Engineer: The target is the flagellar transcriptional regulator FlhC from Cupriavidus: MDVHDIAGTAVAGSPAPVPRARPPRPGKSMLQDVEQIRLAIEMIGLGARLQVLESEVSLPRVRLIRLYKELCGVSPPKGMLPFSTDWFVSWRPNAHASMLLGAYRFMTSRGSLDGIRAVLSSYRMYREQLCATGEASQLSFTRAWTLVRFYERGMLRLARCRDCRGEYVVQADDARHRYVCGLCLPPARAGKGRKPAPAALAG

The starting nanobody, numbered sequentially rather than by an antibody scheme, is: QVQLVESGGGLVQPGRSLRLSCAASGYTYRIDAAAWYRQAPGKQRELVASIDSSDKTRYADSVKGRFTISRDNGKNTVYLQMNSLKPEDTAVYYCNVNLTGYWGQGTQVTVSS

Folding the sequences together gives this model.
């Protein structure tokens, strides 16, 4: 498998130039451990589920559970993660998903971040934008993570609204010839909530 | 350690069928979402099929009606049934489970006369 072709994630096997000689060291670096622990603490503080922690943090599961208990006072929640794209294309979550993916694309291009760091920075930007508008969050961190993974894996994509020219999230297999976002063409019952949609007004 | 092992590929004539399997050994979670990807030489990887936590399936237009994704959590395995195979289906096929970073070596499917 050519890892370059999977959503721009890390490339397997590229040899880096050796910057300077140092003694070989079996096992793992204490500095790497500290960085992984700090990453786990940050993600747990944002509410990440254990499955997400295990996907992103290179600490053993037992240590992740122990750290979670130390920080939160309870065991990590059990149960199924919501691995479905349909929620992200429903009217209100779609605006929030579109905001997050916009921030993610900015972080991975202009911000020169990748991987979980880009997700974390994107989520913080999304939360700051909500604070500025007073809008309630529709995305937990776990949902933001799954959204980015759906995008990277080609299950969701961005379409450009014909009317406002903003980008918004659609199913990757959406075969429409004409794309109009939910702000420009709201569903019949959209007026009952009357929330401003944050991302599709950029245009 | 978690290993994904794809199998079931091979060389077949156009119009025939293959069933691919993906075993997720060492993986302790239920398979709530899964997907199959393929990559032909000189081409970009593409999503072929996906199944989500509510059993909804989606397919690339090029394989709709011919391919079926399924999963069996009792066997910790994901499947891709490929019917009516065409030469353009020739590729290495890879699976993924639960949006993880774990990938296998893939299984080669070659469709030629």
């Amino acid at each position: 498998m050519d890892v370059h072709d999977i959503a721009g994630t890390a490339v397997a096997g590229s040899p880096a130039p050796v910057p300077r000689a140092r003694p070989p060291r079996p096992g793992k670096s204490m500095l790497q451990d500290v960085e992984q622990i700090r990453l786990a603490i940050e993600m747990i503080g944002l509410g990440a589920r254990l499955q997400v922690l295990e996907s992103e943090v290179s600490l053993p599961r037992v240590r992740l559970i122990r750290l979670y208990k130390e920080l939160c006072g309870v065991s990590p929640p059990k149960g199924m993660l919501p691995f479905s794209t349909d929620w992200f294309v429903s009217w209100r979550p779609n605006a929030h998903a579109s905001m997050l993916l916009g921030a993610y694309r900015f972080m991975t291009s202009r911000g020169s971040l990748d991987g979980i760091r880009a997700v974390l920075s994107s989520y913080r930007m999304y939360r700051e934008q909500l604070c500025a508008t007073g809008e309630a969050s529709q995305l937990s961190f776990t949902r933001a993570w799954t959204l980015v993974r759906f995008y990277e894996r080609g299950m969701l994509r961005l379409a450009r609204c014909r009317d406002c020219r903003g980008e918004y999230v659609v199913q990757a297999d959406d075969a429409r010839h004409r794309y109009v976002c939910g702000l420009c063409l709201p569903p019949a019952r959209a007026g009952k909530g009357r929330k401003p949609a944050p991302a599709a007004l950029a245009g | 350690q978690v290993q994904l092992v794809e199998s079931g590929g091979g060389l077949v004539q156009p119009g025939r069928s293959l069933r691919l399997s993906c075993a997720a050994s060492g993986y302790t979670y239920r398979i709530d979402a899964a997907a199959w990807y393929r990559q032909a030489p000189g081409k970009q990887r593409e999503l072929v099929a996906s199944i989500d936590s509510s059993d909804k399936t989606r397919y690339a237009d090029s394989v709709k009606g011919r391919f079926t994704i399924s999963r069996d959590n009792g066997k910790n395995t994901v499947y891709l049934q490929m019917n009516s195979l065409k030469p353009e289906d020739t590729a290495v096929y890879y699976c993924n489970v639960n949006l993880t970073g774990y990938w296998g070596q893939g299984t080669q499917v070659t469709v030629s006369s």

Analyst: Every structure and binding outcome here is a computed prediction, not an experimental measurement.

Engineer: The first variant puts phenylalanine in place of Asp32, a CDR1 residue resting against the target's Met80 and Phe83. Is it a stronger binder?

Analyst: No, it is predicted to be far weaker, so the starting design remains the baseline. No reliable binding arrangement emerges. The ring may be too bulky for the space aspartate occupies.

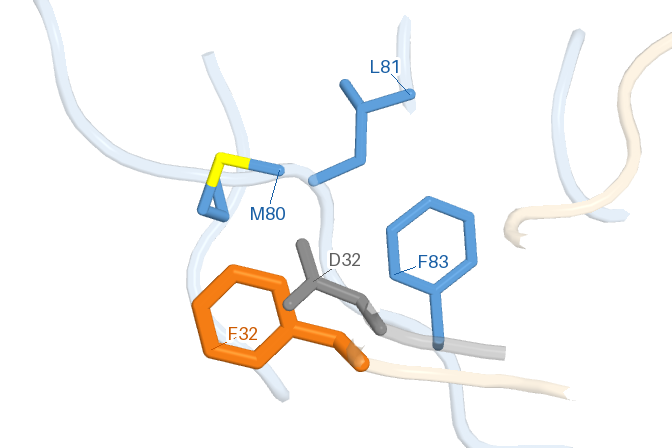
Phenylalanine (orange) in place of binder Asp32 (gray), with target Met80, Leu81 and Phe83 (blue). Dashes in these pictures mark polar contacts in a single prediction; the description keeps to bonds found in a majority of the models.

Engineer: Asn98 in CDR3 also lies against the target's Phe83. Is complex formation favoured or disfavoured by aspartate in place of Asn98?

Analyst: Favoured, in the prediction, and this becomes the baseline. Asp98 keeps that contact and adds a hydrogen bond to the target's Gln51. It probably helps by offering a better hydrogen bond acceptor in nearly the same shape.

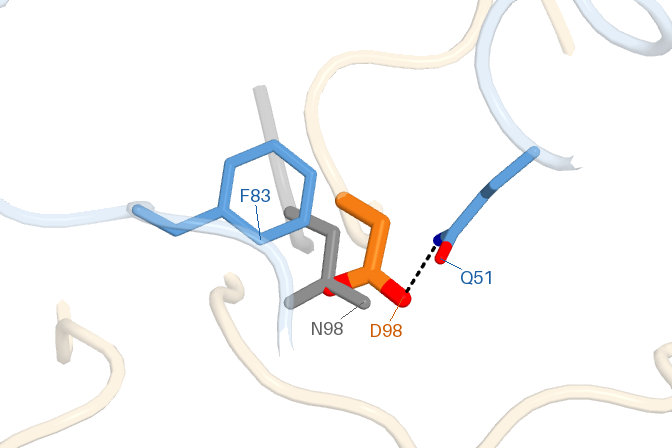
Aspartate in place of binder Asn98, with target Gln51 and Phe83.

Engineer: Lys56 in CDR2 leans on the target's Asp86 and forms a salt bridge with it. Tell me whether histidine in place of Lys56 leaves binding better or worse than the baseline.

Analyst: Far worse, as modelled. Histidine only grazes Asp86, the binder shifts, and its Ser50 takes over from Leu47 against the target's Met155. A shorter, mostly neutral side chain presumably cannot replace lysine's charge pairing.

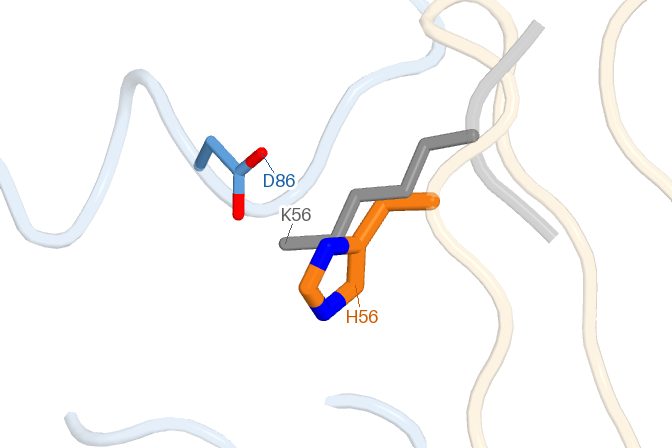
Histidine in place of binder Lys56, with target Asp86.

Engineer: In the baseline, Tyr27 of CDR1 hydrogen bonds to the target's Gln51. Which way does leucine in place of Tyr27 shift affinity?

Analyst: Downward; predicted affinity drops sharply. The variant has no dependable placement on the target. Leucine's side chain cannot form hydrogen bonds, so losing the link to Gln51 is a plausible cause.

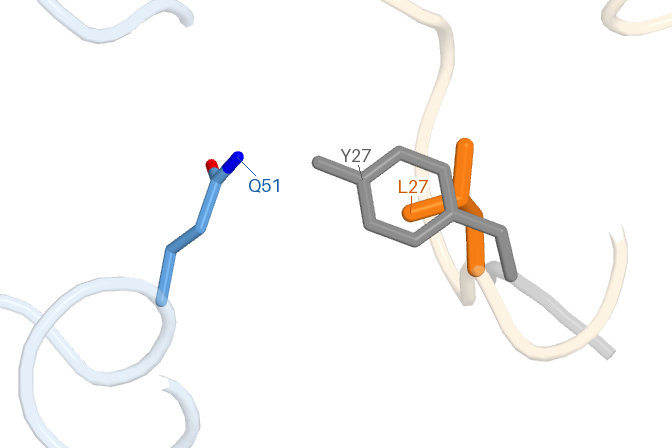
Leucine in place of binder Tyr27, overlaid on the earlier design's pose, with target Gln51.

Engineer: Tyr29 in CDR1 sits against the target's Gln51 and Glu54, and hydrogen bonds to its Glu54 and Arg61. Should I expect glycine in place of Tyr29 to leave binding intact, or change it?

Analyst: Expect a large change for the worse. Glycine makes no lasting contact, and the binder moves. Tyrosine likely suits this polar, helical patch because it combines a broad ring with a hydroxyl, and glycine may also loosen the loop.

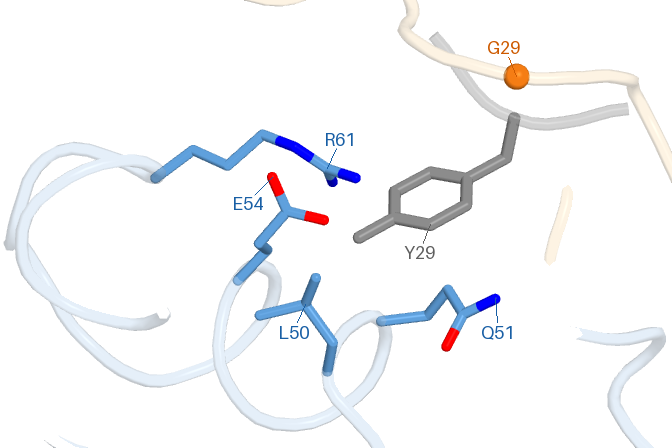
Glycine in place of binder Tyr29, with target Leu50, Gln51, Glu54 and Arg61.

Engineer: Arg58 in CDR2 forms salt bridges with the target's Asp86 and Asp173 and lies along its Gln171. Is the variant with tyrosine in place of Arg58 a stronger binder?

Analyst: No, it is computed to be much weaker, with no trustworthy complex to inspect. A rigid, neutral ring is probably a poor substitute for a flexible, positive side chain between acidic residues.

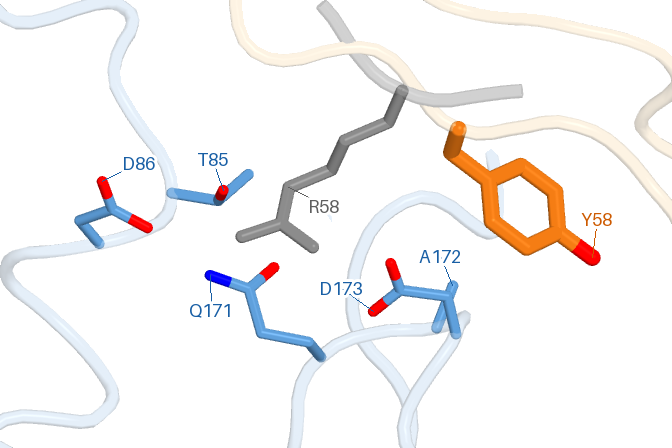
Tyrosine in place of binder Arg58, with target Thr85, Asp86, Gln171, Ala172 and Asp173.

Engineer: Back to the binder's salt bridge from Lys56 to the target's Asp86. Is complex formation favoured or disfavoured by asparagine in place of Lys56?

Analyst: Disfavoured, by the prediction. Asn56 hydrogen bonds to Asp86, and the binder's Ser50 and Arg58 gain packing against the target's Met155 and Asp173, respectively. These apparently fail to repay the lost salt bridge, which, as with histidine, suggests that the charge matters.

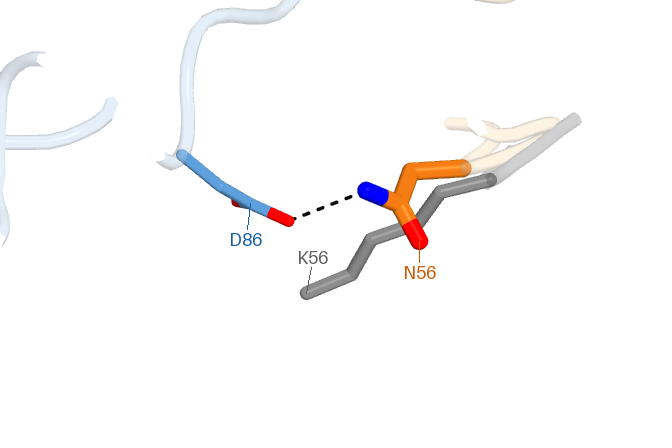
Asparagine in place of binder Lys56, with target Asp86.

Engineer: Now take serine in place of Arg30 together with aspartate in place of Ser53. Arg30 in CDR1 just brushes the target's Met80, while Ser53 in CDR2 touches its Phe83 and hydrogen bonds to that residue's backbone. Is binding better or worse?

Analyst: Much worse, as predicted. Ser30 still brushes Met80. Asp53 stays against Phe83 and bonded to its backbone, but the bond between the main chains disappears, and the binder's Lys56 loses its packing against target Asp86. Extra negative charge near an acidic patch may be responsible, though neither mutation can be blamed alone.

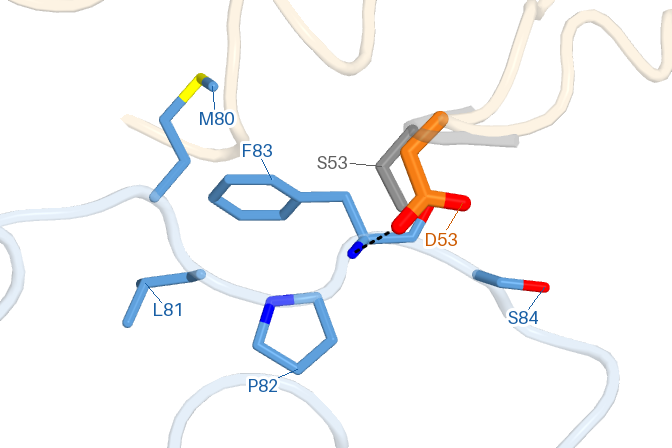
Aspartate in place of binder Ser53, with target Met80, Leu81, Pro82, Phe83 and Ser84.

Engineer: Predict how affinity shifts with asparagine in place of Arg58, the binder residue bridging the target's Asp86 and Asp173.

Analyst: Downward; computed affinity falls steeply. Asn58 only skims the target's Met155, Ala172 and Asp173. The binder repositions, and its Asp52 loses a hydrogen bond to target Ser84. Asparagine lacks the charge and seems too short to span the aspartates.

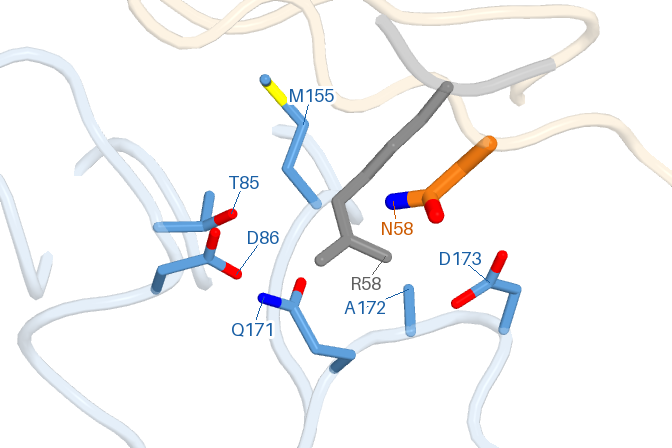
Asparagine in place of binder Arg58, with target Thr85, Asp86, Met155, Gln171, Ala172 and Asp173.

Engineer: Gly101 in CDR3 makes only glancing contact with the target's Arg149 and Arg153. Should I expect asparagine in place of Gly101 to leave binding intact, or change it?

Analyst: Expect a change for the better, and Asn101 joins Asp98 in the baseline. It hydrogen bonds to both arginines, although the binder's Ser53 eases off target Phe83. The likely gain is an amide that can accept hydrogen bonds where glycine has no side chain to offer.

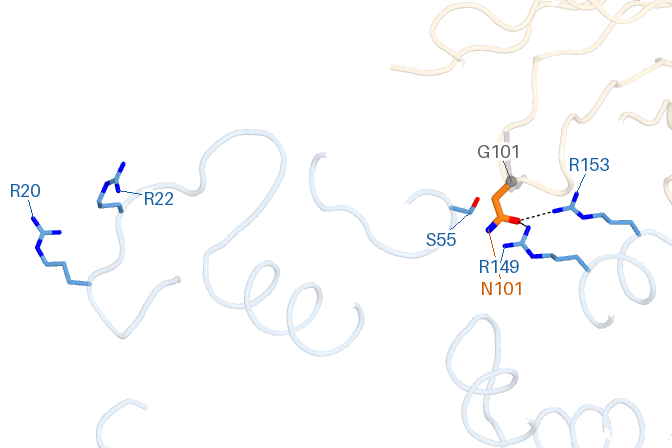
Asparagine in place of binder Gly101, with target Arg20, Arg22, Ser55, Arg149 and Arg153.

Engineer: The binder's Arg58 still pairs with the target's Asp86 and Asp173 and touches Gln171. Is the variant with lysine in place of Arg58 a stronger binder?

Analyst: No, it is modelled as weaker. Lysine keeps the Asp173 salt bridge and hydrogen bonds to the target's Thr85 and Gln171, but gives up Asp86. The binder shifts, with its Leu99 and Asn101 losing bonds to target Arg153 and Asn101 picking up target Ser55. Charge alone seems insufficient without arginine's longer reach and forked tip.

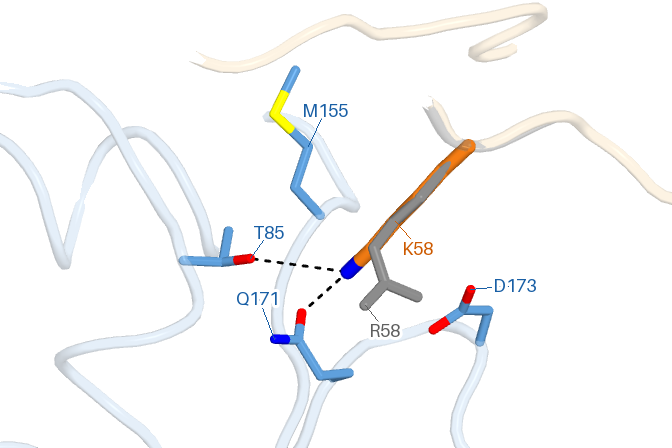
Lysine in place of binder Arg58, with the old binder overlaid on the new pose beside target Thr85, Met155, Gln171 and Asp173.

Engineer: On this baseline, with those same salt bridges present, is complex formation favoured or disfavoured by asparagine in place of Arg58?

Analyst: Disfavoured again in the prediction. Asn58 rests against the target's Asp173 without a salt bridge. The binder settles differently, and its Asp52 trades a hydrogen bond with target Ser84 for one with the Thr85 backbone. Simple contact apparently cannot stand in for charge pairing.

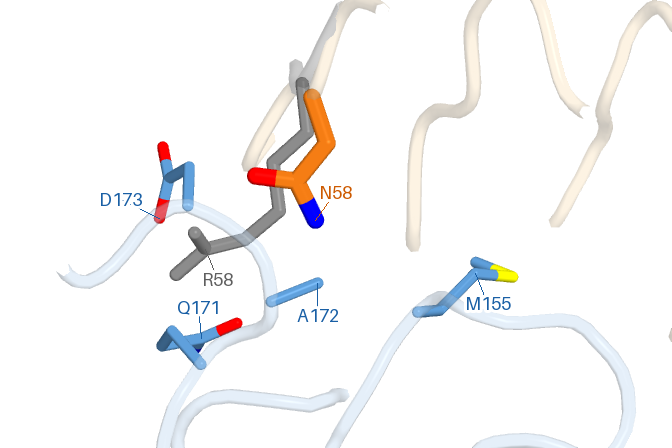
Asparagine in place of binder Arg58, with the old binder overlaid on the new pose beside target Met155, Gln171, Ala172 and Asp173.

Engineer: Leu99 in CDR3 nestles among the target's Phe83, Trp145, Thr146, Arg149, Phe150 and Met155, and its backbone hydrogen bonds to Arg149 and Arg153. Tell me whether asparagine in place of Leu99 leaves binding better or worse.

Analyst: Far worse, as computed, and no convincing bound structure appears. Asparagine is close to leucine in size, so the likely problem is burying a polar amide in a largely hydrophobic pocket.

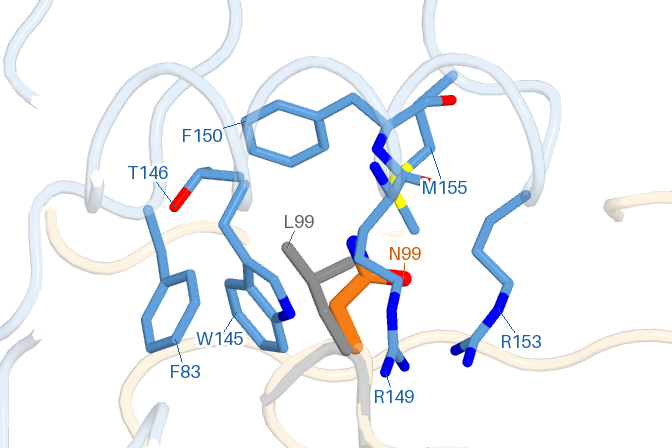
Asparagine in place of binder Leu99, overlaid on the earlier design's pose, with target Phe83, Trp145, Thr146, Arg149, Phe150, Arg153 and Met155.

Engineer: Consider aspartate in place of Tyr27 together with asparagine in place of Arg58. The binder's tyrosine bonds to the target's Gln51, and its arginine to Asp86 and Asp173. Which way does affinity move?

Analyst: Downward; predicted affinity drops a long way. Asp27 lies near the target's similarly charged Glu54, and Asn58 rests on its Asp173. The binder shifts, pulling its Tyr29 off Gln51 and Glu54. Repulsion may add to the cost of losing arginine, but no variant isolates Asp27.

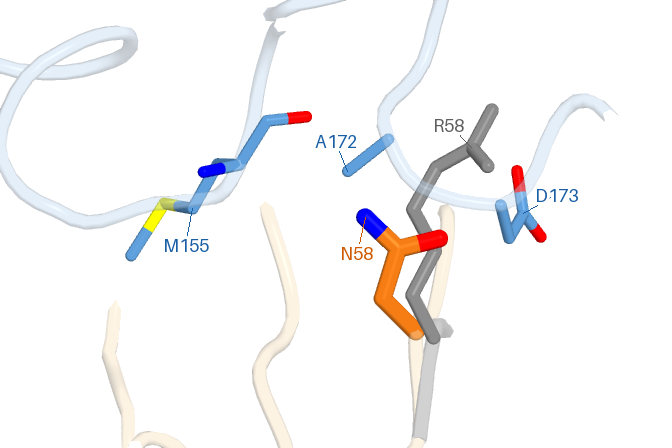
Asparagine in place of binder Arg58, with the old binder overlaid on the new pose beside target Met155, Ala172 and Asp173.

Engineer: In the baseline carrying Asn101, the binder's Tyr29 still meets the target's Gln51, Glu54 and Arg61. Does glycine in place of Tyr29 leave binding intact here, or change it?

Analyst: It changes predicted binding greatly, for the worse. Glycine again finds no stable partner, and the binder's Tyr27 loses its hydrogen bond to Gln51. This suggests that Tyr29 also helps position its neighbour.

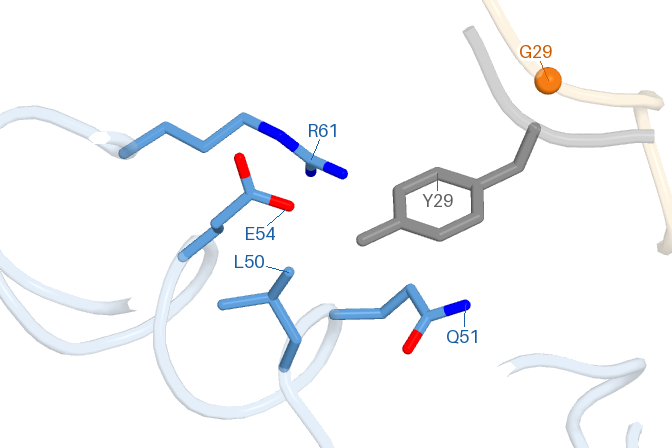
Glycine in place of binder Tyr29, with target Leu50, Gln51, Glu54 and Arg61.

Engineer: Take leucine in place of Ile31 together with leucine in place of Ala33, both in CDR1. Ile31 has no consistent target contact, while Ala33 touches the target's Phe83. Is this variant a stronger binder?

Analyst: Yes, it is predicted to be stronger, and both mutations enter the baseline. Leu31 still has no regular partner, while Leu33 reaches the target's Phe83, Phe150 and Met155. The binder's Leu99 gives up Met155, and its Ser53 loses the main-chain bond to Phe83. Fuller hydrophobic packing by Leu33 is a plausible explanation, but a contribution from Leu31 cannot be excluded.

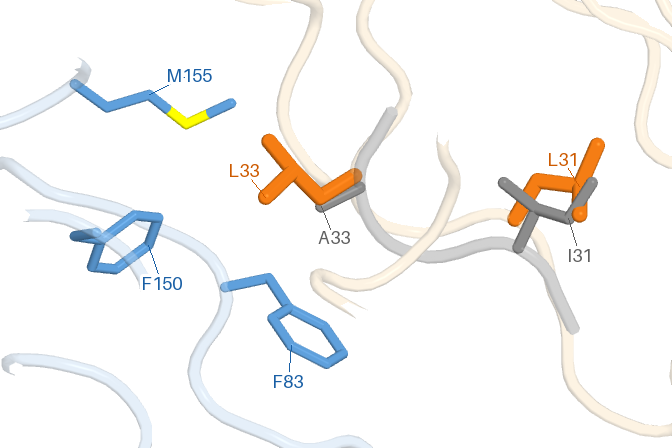
Leucines in place of binder Ala33 and Ile31, with target Phe83, Phe150 and Met155.

Engineer: Which design is best overall?

Analyst: The one carrying Leu31, Leu33, Asp98 and Asn101. It is predicted to bind far better than the start, and its interface is modelled with confidence. Its sequence is: QVQLVESGGGLVQPGRSLRLSCAASGYTYRLDLAAWYRQAPGKQRELVASIDSSDKTRYADSVKGRFTISRDNGKNTVYLQMNSLKPEDTAVYYCNVDLTNYWGQGTQVTVSS

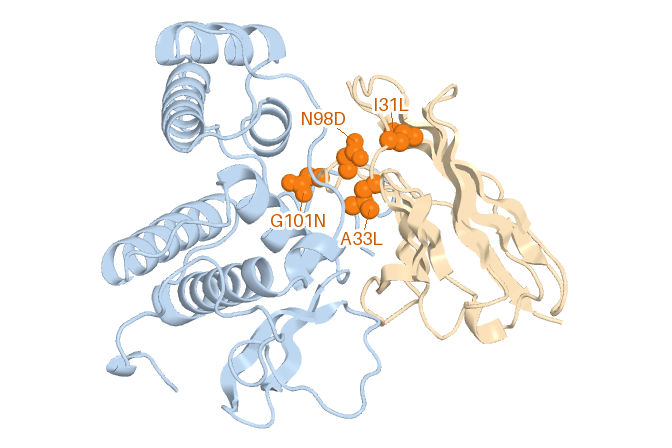
The whole final complex, with the target pale blue, the binder pale orange and the side chains that differ from the start as orange spheres.

Engineer: What does this target want from a binder?

Analyst: The predictions favour a hydrophobic centre, with the binder's Leu99 and Leu33, the latter seen only alongside Leu31, against the target's Phe83 and Phe150. Around it they favour matched polar groups. Binder tyrosines at 27 and 29 and aspartate at 98 serve the target's Gln51, Glu54 and Arg61 patch, while asparagine at 101 bonds to its Arg153. The target's Asp86 and Asp173 are best met by long, positive side chains: lysine at binder position 56 and specifically arginine at 58.

They disfavour a polar residue at 99, a bulky ring at 32, removing either of those tyrosines, or neutralising 56 or 58. Aspartate at 27 or 53 also looks risky, though each appears only with another mutation.